# An antibody Fv against a DUF4327 family protein

The starting design was an antibody Fv, a heavy and a light variable domain, set against a DUF4327 family protein from Oscillatoriales. Every complex described here was modelled, and every binding outcome is a prediction drawn from those models.

Target sequence, possibly one domain of the protein: MIPTVTHPMVKLQRQVRSLVDSKIIKTTDRIWKISLLYGEEWAHWKQELLEFGFTMQDTIGDLLAVEAWDEE

Starting design: VH: EVQLQQSGTVLARPGTSVKMSCKASGYTFTKYPMHWVKQRPGQGLEWIGSINPETGGANYKQKFKGKAKLTAVTSASTAYMEVNSLTNEDSAVYYCTRLGLSGEDDYWGQGTLVTVSA VL: DIQMTQTTSSLSASLGDRVTIGCRASQDVRDELNWYQQKPDGAVRLLIYYANNLRSGVPSRFSGSGSGTHFSLTISNLEQEDIGTYFCHQLYYEPPTFGSGTKLEIK

The predicted pose of the binder on its target:
Amino acid sequence: MIPTVTHPMVKLQRQVRSLVDSKIIKTTDRIWKISLLYGEEWAHWKQELLEFGFTMQDTIGDLLAVEAWDEE
Amino acid sequence: EVQLQQSGTVLARPGTSVKMSCKASGYTFTKYPMHWVKQRPGQGLEWIGSINPETGGANYKQKFKGKAKLTAVTSASTAYMEVNSLTNEDSAVYYCTRLGLSGEDDYWGQGTLVTVSA
Amino acid sequence: DIQMTQTTSSLSASLGDRVTIGCRASQDVRDELNWYQQKPDGAVRLLIYYANNLRSGVPSRFSGSGSGTHFSLTISNLEQEDIGTYFCHQLYYEPPTFGSGTKLEIK
């Protein structure tokens, strides 16, 4: 079976969804609160989210609602 | 019951460092970030930063980058903050807190007084 | 950083009074504002979360109101145990920032 490459943002969504399921954060929380769980690597994810048109004041629910990560 | 027990008062000289502790009990230490807050005498509260105890990843308010260092020892359910290059501006009470940024679950330590004097 | 202003730094009131403490944000923070009480011994506790939700175990004489840039904490029927300093705290913008505090004294 040939391994597939998951879009990097799907990986972020999975990690964030796990935190929501564990009730550490809520879907109504602002995206910036994810930074509290990531430390130094957050700068990369923040840059990616901004390039996809998110703001740090959008909700985690908005992040989790994305079904496909198209760069166009 | 959630409890955060902080280390005792520190008297320090300018230019030295202080490391204070915050021992957590009554919850799974690695599940929630630990926050640190500064309060100078007669003044308000100022957020310093937070640490994810599971990963050791920390975030800092810009003014505290390089000034404060957050660490955690998961086997001891204890978070630490080290403040370096002490000046009179660092004289404060320092709180650890499982801060209520997402709802009503909010818990504070009793504070650690740090006094910096020549 | 978002500035949180509590223009009244110190307030004296009598037992049984109704007291209102104000807090102003430098930008719109929606309803993402908490209120904290610091007792004279330094103990800090959350009273109100998300502008107007009373934390479990906090007396119902405490209430919060407001949104956007103007917020109020009201203490009805003031009691001796309400002595302390009250802080607002915004959580809409990173970094989360506290107000300067309002010290409440009872005569």
């Amino acid at each position: 079976m040939i391994p597939t490459v998951t879009h990097p943002m799907v990986k972020l969504q999975r990690q964030v969804r796990s935190l929501v399921d564990s009730k550490i954060i809520k879907t109504t929380d602002r995206i910036w609160k994810i930074s509290l769980l990531y430390g130094e690597e957050w700068a990369h994810w923040k840059q990616e989210l901004l390039e996809f048109g998110f703001t740090m004041q959008d909700t985690i629910g908005d992040l989790l609602a994305v079904e496909a990560w198209d760069e166009e | 019951e959630v409890q955060l027990q902080q280390s005792g008062t520190v008297l320090a000289r300018p230019g030295t460092s202080v490391k204070m502790s915050c021992k957590a009990s009554g919850y799974t230490f690695t599940k929630y970030p630990m926050h640190w807050v500064k309060q100078r005498p007669g003044q308000g509260l100022e957020w310093i930063g937070s640490i994810n105890p599971e990963t050791g990843g920390a975030n800092y308010k810009q003014k505290f980058k390089g000034k404060a260092k957050l660490t955690a020892v998961t086997s001891a359910s204890t978070a630490y903050m080290e403040v370096n290059s002490l000046t009179n501006e660092d004289s404060a009470v320092y709180y650890c807190t499982r801060l209520g940024l997402s709802g009503e679950d909010d818990y504070w330590g009793q504070g650690t007084l740090v006094t910096v004097s020549a | 950083d978002i500035q949180m202003t509590q223009t009244t730094s110190s307030l004296s009131a009598s037992l049984g009074d109704r007291v209102t403490i104000g807090c102003r944000a430098s930008q719109d923070v929606r309803d993402e504002l908490n209120w904290y009480q610091q007792k004279p011994d330094g103990a800090v506790r959350l009273l109100i979360y998300y502008a107007n939700n009373l934390r479990s175990g906090v007396p119902s004489r405490f209430s919060g109101s407001g949104s956007g840039t103007h917020f109020s904490l009201t203490i009805s029927n003031l009691e001796q145990e309400d002595i302390g300093t009250y802080f607002c705290h915004q959580l809409y913008y990173e970094p989360p920032t506290f107000g300067s505090g309002t010290k409440l004294e009872i005569k």

Numbering runs sequentially along each chain rather than by an antibody scheme. Antibody residues are marked heavy or light, and all others belong to the target.

The Fv sat over a helical stretch of the target and its neighbouring loops. The heavy chain covered Leu36 and Leu37, and its CDR-H3 reached Lys26, Asp29 and Lys33. The light chain met Arg30, Trp32 and Gln57, largely through CDR-L3. Each mutant was made from the best design so far, the working design, and compared with it.

## CDR-L3 and the heavy-chain rim

The first mutant had asparagine in place of light Tyr93, a CDR-L3 residue that packed against Gln57. It ranked lower. The asparagine hydrogen-bonded to Gln57, while light Glu32 and light Leu91 lost contacts with Lys33. A small amide was apparently a poor exchange for the ring's broad surface.

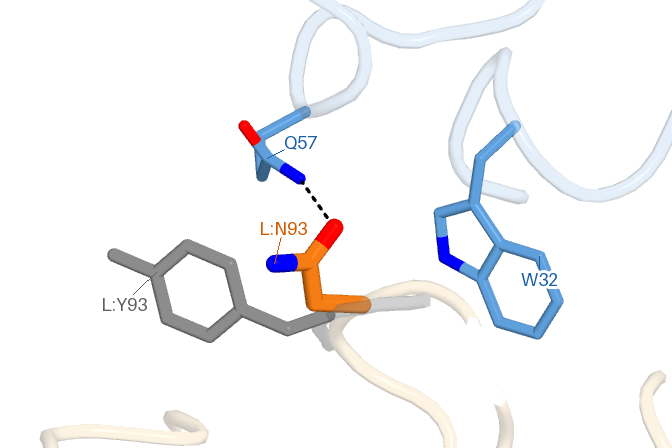
Asparagine in place of light Tyr93, near target Trp32 and Gln57, with the old side chain gray, the new one orange and target residues blue. Each close-up shows one of several predicted models, with close polar atoms joined by dashes; the description keeps to bonds found in a majority of the models.

Next came tyrosine in place of heavy Lys31 in CDR-H1 and leucine in place of heavy Thr55 in CDR-H2. The lysine had rested on Ile24 and hydrogen-bonded to the backbone of Ser22, while the threonine only grazed Leu37. The pair ranked worse. Tyrosine kept the packing but lost the hydrogen bond, and leucine came no closer, so the added hydrophobic surface seemed to buy nothing.

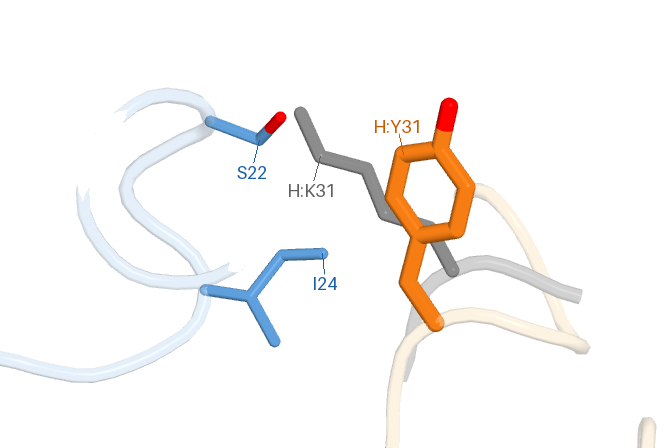
Tyrosine in place of heavy Lys31, with target Ser22 and Ile24.

Back in CDR-L3, a mutant combined arginine in place of light Tyr93, the partner of Gln57, with methionine in place of light Pro96, which lay against Trp32. This ranked lower. Arginine still packed on Gln57, but methionine only brushed Trp32 and Leu36, and light Leu91 lost its backbone hydrogen bond to Trp32. Proline's rigid ring may have helped shape the loop.

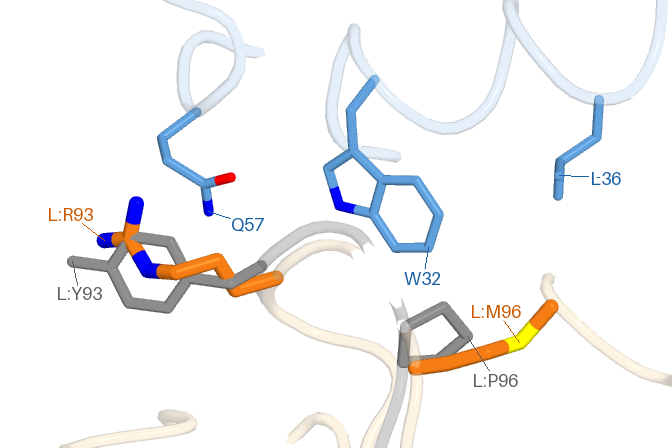
Arginine in place of light Tyr93 and methionine in place of light Pro96, with target Trp32, Leu36 and Gln57.

Glutamine in place of light Tyr92 was paired with alanine in place of light Pro96. The tyrosine had packed on Arg30 and Gln57, with its backbone bonded to Trp32, and the proline had packed on Trp32. The mutant ranked far worse. Glutamine formed hydrogen bonds to Gln57 but left Arg30, alanine scarcely reached Trp32, and light Glu32 lost its salt bridge to Arg30. Polar contacts probably could not make up for the two missing rings.

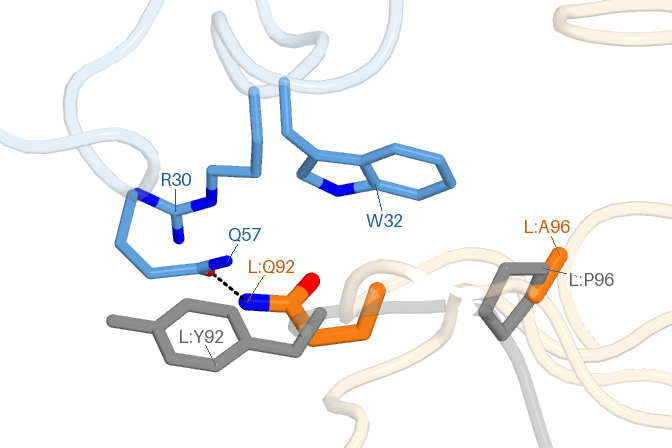
Glutamine in place of light Tyr92 and alanine in place of light Pro96, with target Arg30, Trp32 and Gln57.

Another mutant put threonine in place of light Tyr92, between Arg30 and Gln57, and histidine in place of heavy Asn59, which bonded to the backbone of Ser35. It ranked far lower, and the model could not place it reliably. Losing the aromatic ring was a plausible cause, though the histidine could also have been responsible.

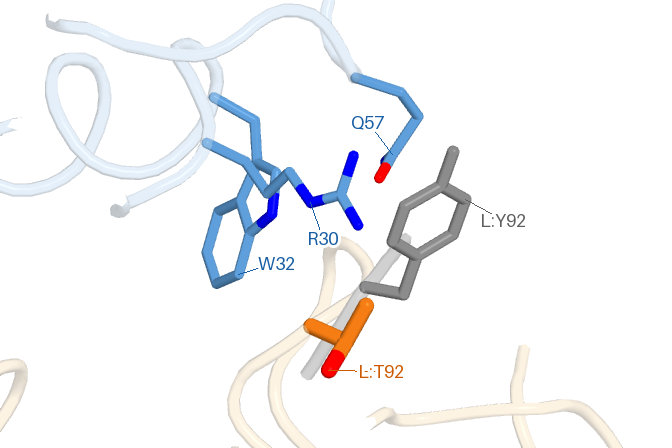
Threonine in place of light Tyr92, with target Arg30, Trp32 and Gln57.

## CDR-H2 and the neighbouring charged patch

Two CDR-H2 substitutions followed: tryptophan in place of heavy Asn52, which packed on Leu37 and bonded to its backbone, and asparagine in place of heavy Gly57, which hardly met Gly39. The mutant ranked better and became the working design. Tryptophan spread across Leu19, Ile24 and Leu37, while the new asparagine took over the bond to the Leu37 backbone and lay against Tyr38 and Gly39. The pair seemed to cover a hydrophobic patch without giving up the polar contact, although two light-chain contacts with Lys33 disappeared.

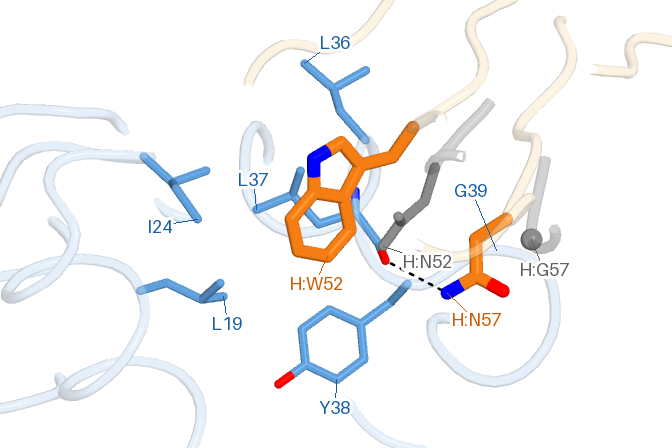
Tryptophan in place of heavy Asn52 and asparagine in place of heavy Gly57, with target Leu19, Ile24, Leu36, Leu37, Tyr38 and Gly39.

On that background came aspartate in place of heavy Ser102, which hydrogen-bonded to Lys26 and Asp29, and glutamine in place of light Glu32, the CDR-L1 salt-bridge partner of Arg30. They ranked far worse, with no dependable binding pose. Removing a charge that suited Arg30 while adding one near Asp29 may have upset this patch.

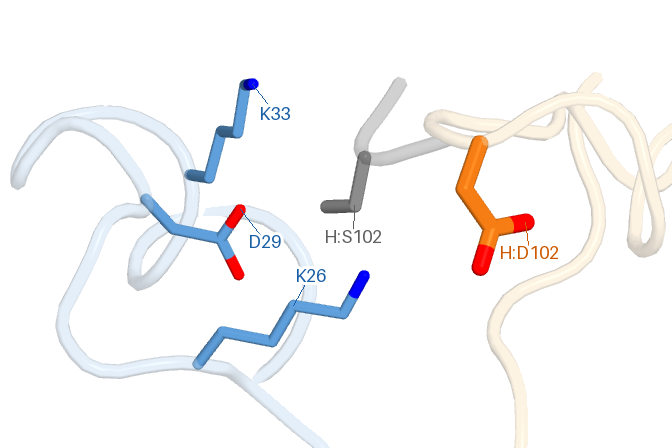
Aspartate in place of heavy Ser102, laid onto the earlier design's pose, with target Lys26, Asp29 and Lys33.

The next mutant carried isoleucine in place of heavy Trp52 and phenylalanine in place of light Glu94. The tryptophan had covered the hydrophobic patch, and the glutamate had packed on Trp32 and bonded to Ser35. It ranked far lower, and its position on the target was uncertain. Isoleucine has less reach and phenylalanine cannot make that hydrogen bond, so either could have mattered.

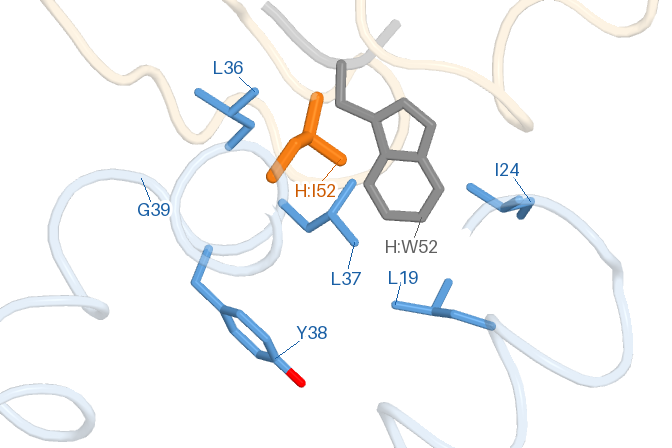
Isoleucine in place of heavy Trp52, with target Leu19, Ile24 and Leu36 through Gly39.

Valine in place of heavy Trp52 then changed only the residue spanning Leu19, Ile24 and Leu37. The result ranked worse. Of those three, valine reached only Leu37, and heavy Asn57 lost its hydrogen bond. The position apparently needed size as well as hydrophobicity.

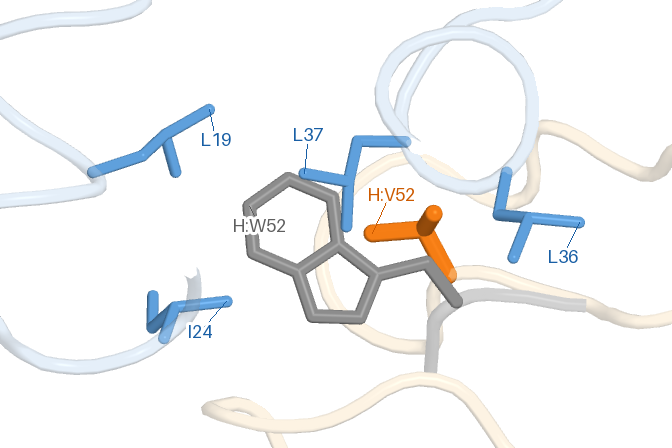
Valine in place of heavy Trp52, with target Leu19, Ile24, Leu36 and Leu37.

## Along the target helix

Histidine in place of light Glu32 came with isoleucine in place of light Leu91. The old residues had supplied the salt bridge to Arg30 and a backbone hydrogen bond to Trp32, respectively. This mutant ranked far worse. Both bonds vanished, and the new side chains merely skimmed the target. A mostly neutral histidine would be a weak partner for arginine, and isoleucine's branching near the backbone may have disturbed the loop.

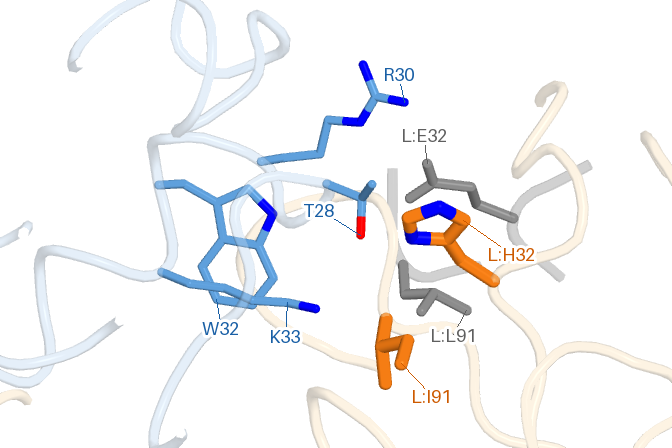
Histidine in place of light Glu32 and isoleucine in place of light Leu91, with target Thr28, Arg30, Trp32 and Lys33.

The heavy chain then received valine in place of heavy Pro33, which packed on Leu37 from CDR-H1, and serine in place of heavy Ala58, which grazed Gly39 and Glu40. The mutant ranked higher, and both substitutions were carried forward. Valine packed on Leu36, while serine stayed at the margin. A better fit around Leu36 was the likelier explanation, but neither substitution was tested alone.

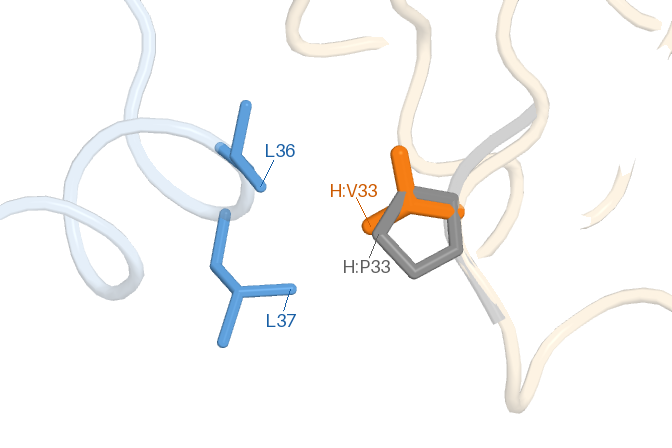
Valine in place of heavy Pro33, with target Leu36 and Leu37.

Isoleucine in place of heavy Leu101 was combined with methionine in place of light Tyr50. The leucine had packed on Lys33 and bonded to it through the backbone, while the CDR-L2 tyrosine by now only brushed that lysine. Together they ranked lower. Isoleucine kept both contacts and methionine made no lasting one, which left the drop largely unexplained.

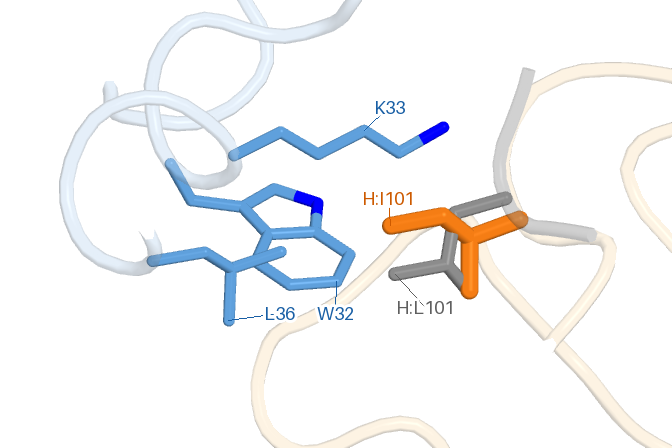
Isoleucine in place of heavy Leu101, with target Trp32, Lys33 and Leu36.

Another mutant had aspartate in place of heavy Leu101, against Lys33, and histidine in place of light Tyr92, against Arg30 and Gln57. It ranked far worse. Histidine preserved the tyrosine's contacts. Aspartate formed salt bridges with Lys26 and Lys33 but sat near Asp29, and heavy Ser102 lost its hold on the target. Repulsion and a displaced CDR-H3 may have outweighed the new charge pairs.

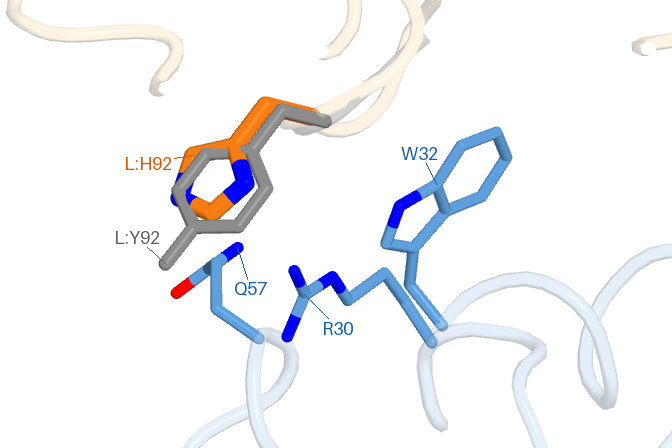
Histidine in place of light Tyr92, with target Arg30, Trp32 and Gln57.

Phenylalanine in place of light Leu91 was a single substitution, at a residue whose backbone bonded to Trp32. It ranked better and joined the working design. The hydrogen bond remained and no new contact appeared, so the contacts did not explain the gain. The ring may have supported the loop from within.

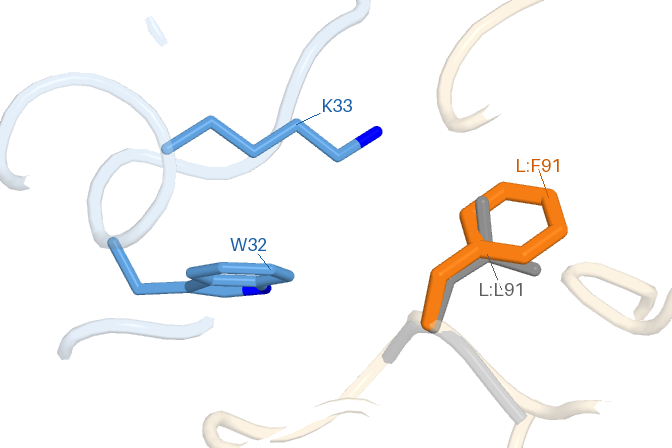
Phenylalanine in place of light Leu91, with target Trp32 and Lys33.

## CDR-H3 and CDR-H2

Glutamate in place of heavy Ser102, which packed on Lys26 and bonded to it through the backbone, came with tryptophan in place of light Tyr93, beside Gln57. The combination ranked lower. Tryptophan packed much as tyrosine had. Glutamate gained a salt bridge to Lys33 but lost the backbone bond and approached Asp29, probably an unfavorable trade.

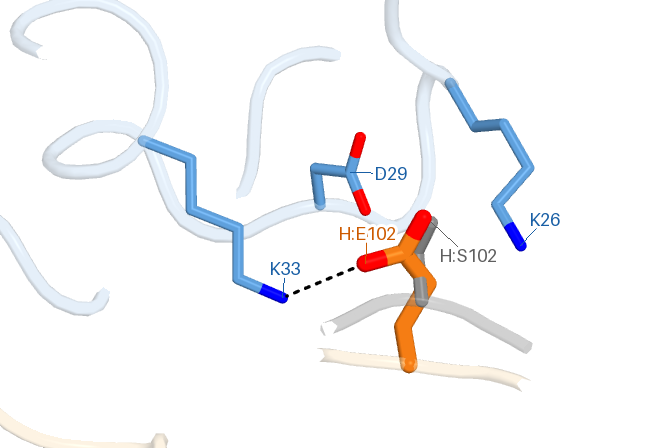
Glutamate in place of heavy Ser102, with target Lys26, Asp29 and Lys33.

Next were isoleucine in place of heavy Ser50, which lightly touched Leu36, and histidine in place of heavy Gly103, which had no regular target contact. This mutant ranked far worse. Isoleucine packed on Leu36 and histidine grazed Lys33, but heavy Val33 and heavy His35 lost Leu36, and light Phe91 lost its bond to Trp32. The extra bulk seemed to crowd out existing contacts.

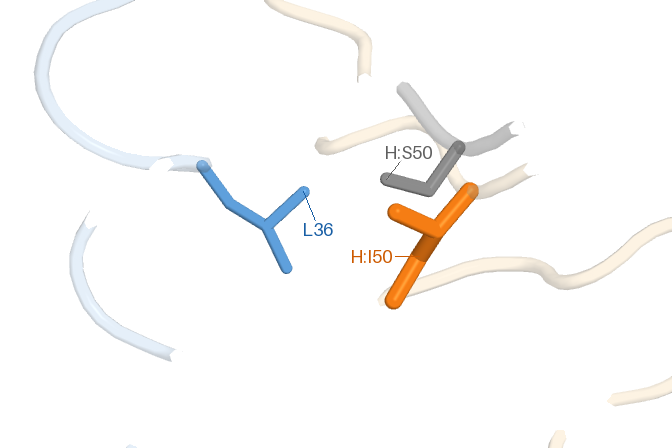
Isoleucine in place of heavy Ser50, with target Leu36.

Methionine in place of heavy Thr55, at the fringe of Leu37, accompanied lysine in place of heavy Asn59, which hydrogen-bonded to Ser35. The mutant ranked about the same and was not kept. Methionine found no stable contact, while lysine bonded to Ser35 and packed against it, suggesting that another hydrogen-bond donor could serve there.

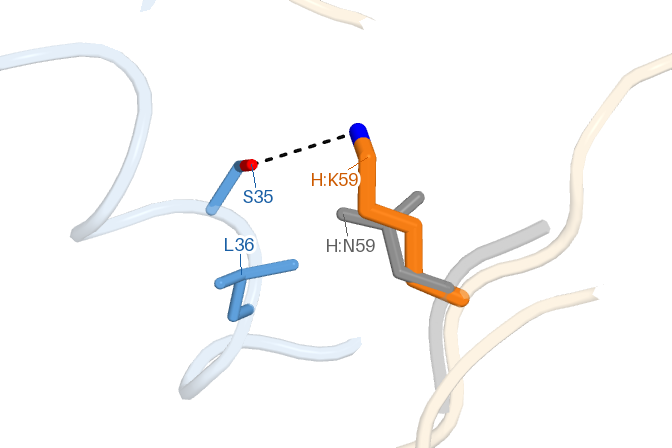
Lysine in place of heavy Asn59, with target Ser35 and Leu36.

Aspartate in place of heavy Ser102, the neighbour of Lys26, was also tried alone. It ranked worse. A salt bridge to Lys26 formed, but the backbone hydrogen bonds from this position to Lys26 and from heavy Leu101 to Lys33 were lost. As with glutamate, the charge pair seemed to cost CDR-H3 its close fit.

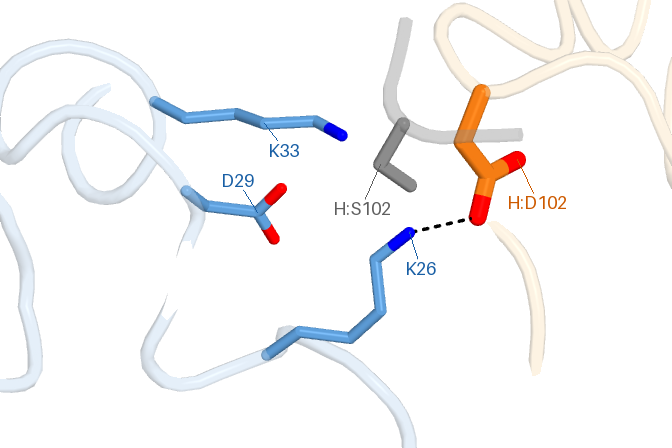
Aspartate in place of heavy Ser102, with target Lys26, Asp29 and Lys33.

## The whole interface

The best design overall carried heavy Val33, heavy Trp52, heavy Asn57, heavy Ser58 and light Phe91. It ranked far better than the start, with a confidently predicted interface.

Final design: VH: EVQLQQSGTVLARPGTSVKMSCKASGYTFTKYVMHWVKQRPGQGLEWIGSIWPETGNSNYKQKFKGKAKLTAVTSASTAYMEVNSLTNEDSAVYYCTRLGLSGEDDYWGQGTLVTVSA VL: DIQMTQTTSSLSASLGDRVTIGCRASQDVRDELNWYQQKPDGAVRLLIYYANNLRSGVPSRFSGSGSGTHFSLTISNLEQEDIGTYFCHQFYYEPPTFGSGTKLEIK

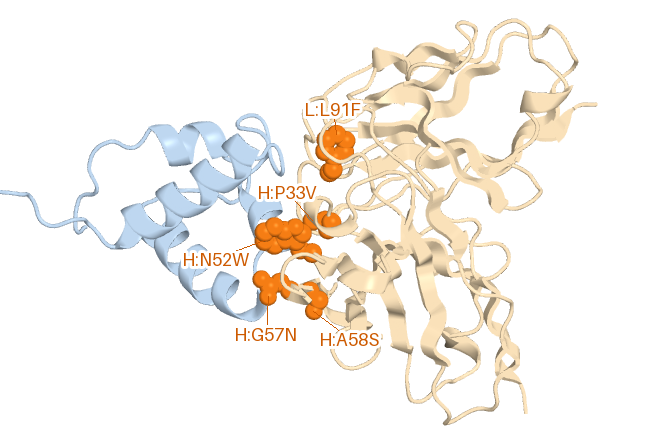
The final complex, with the target pale blue, the binder pale orange and side chains that differ from the start as orange spheres.

On the heavy side, the predictions favored a large aromatic at heavy 52 over Leu19 and Leu37, and a hydrogen-bond donor at heavy 57 for the Leu37 backbone. Leu36 was best enclosed by heavy Val33, heavy His35 and heavy Trp47, with heavy 50 and 103 left small. Heavy 59 accepted asparagine or lysine beside Ser35. In CDR-H3, heavy Leu101 and the small, neutral heavy Ser102 held Lys33 and Lys26 through packing and backbone hydrogen bonds.

On the light side, the predictions favored glutamate at light 32 opposite Arg30, phenylalanine at light 91, and tyrosines at light 92 and 93 against Gln57. Light Glu94 and light Pro96 completed the seat for Trp32, though several of these light-chain preferences rested only on paired substitutions.

The models argued against shrinking the aromatic contacts, crowding Leu36, and placing acids at heavy 101 or 102, where the target's inviting lysines lay beside Asp29. New salt bridges and hydrogen bonds did not raise the predicted ranking when they came at the expense of packing or backbone contacts already in place.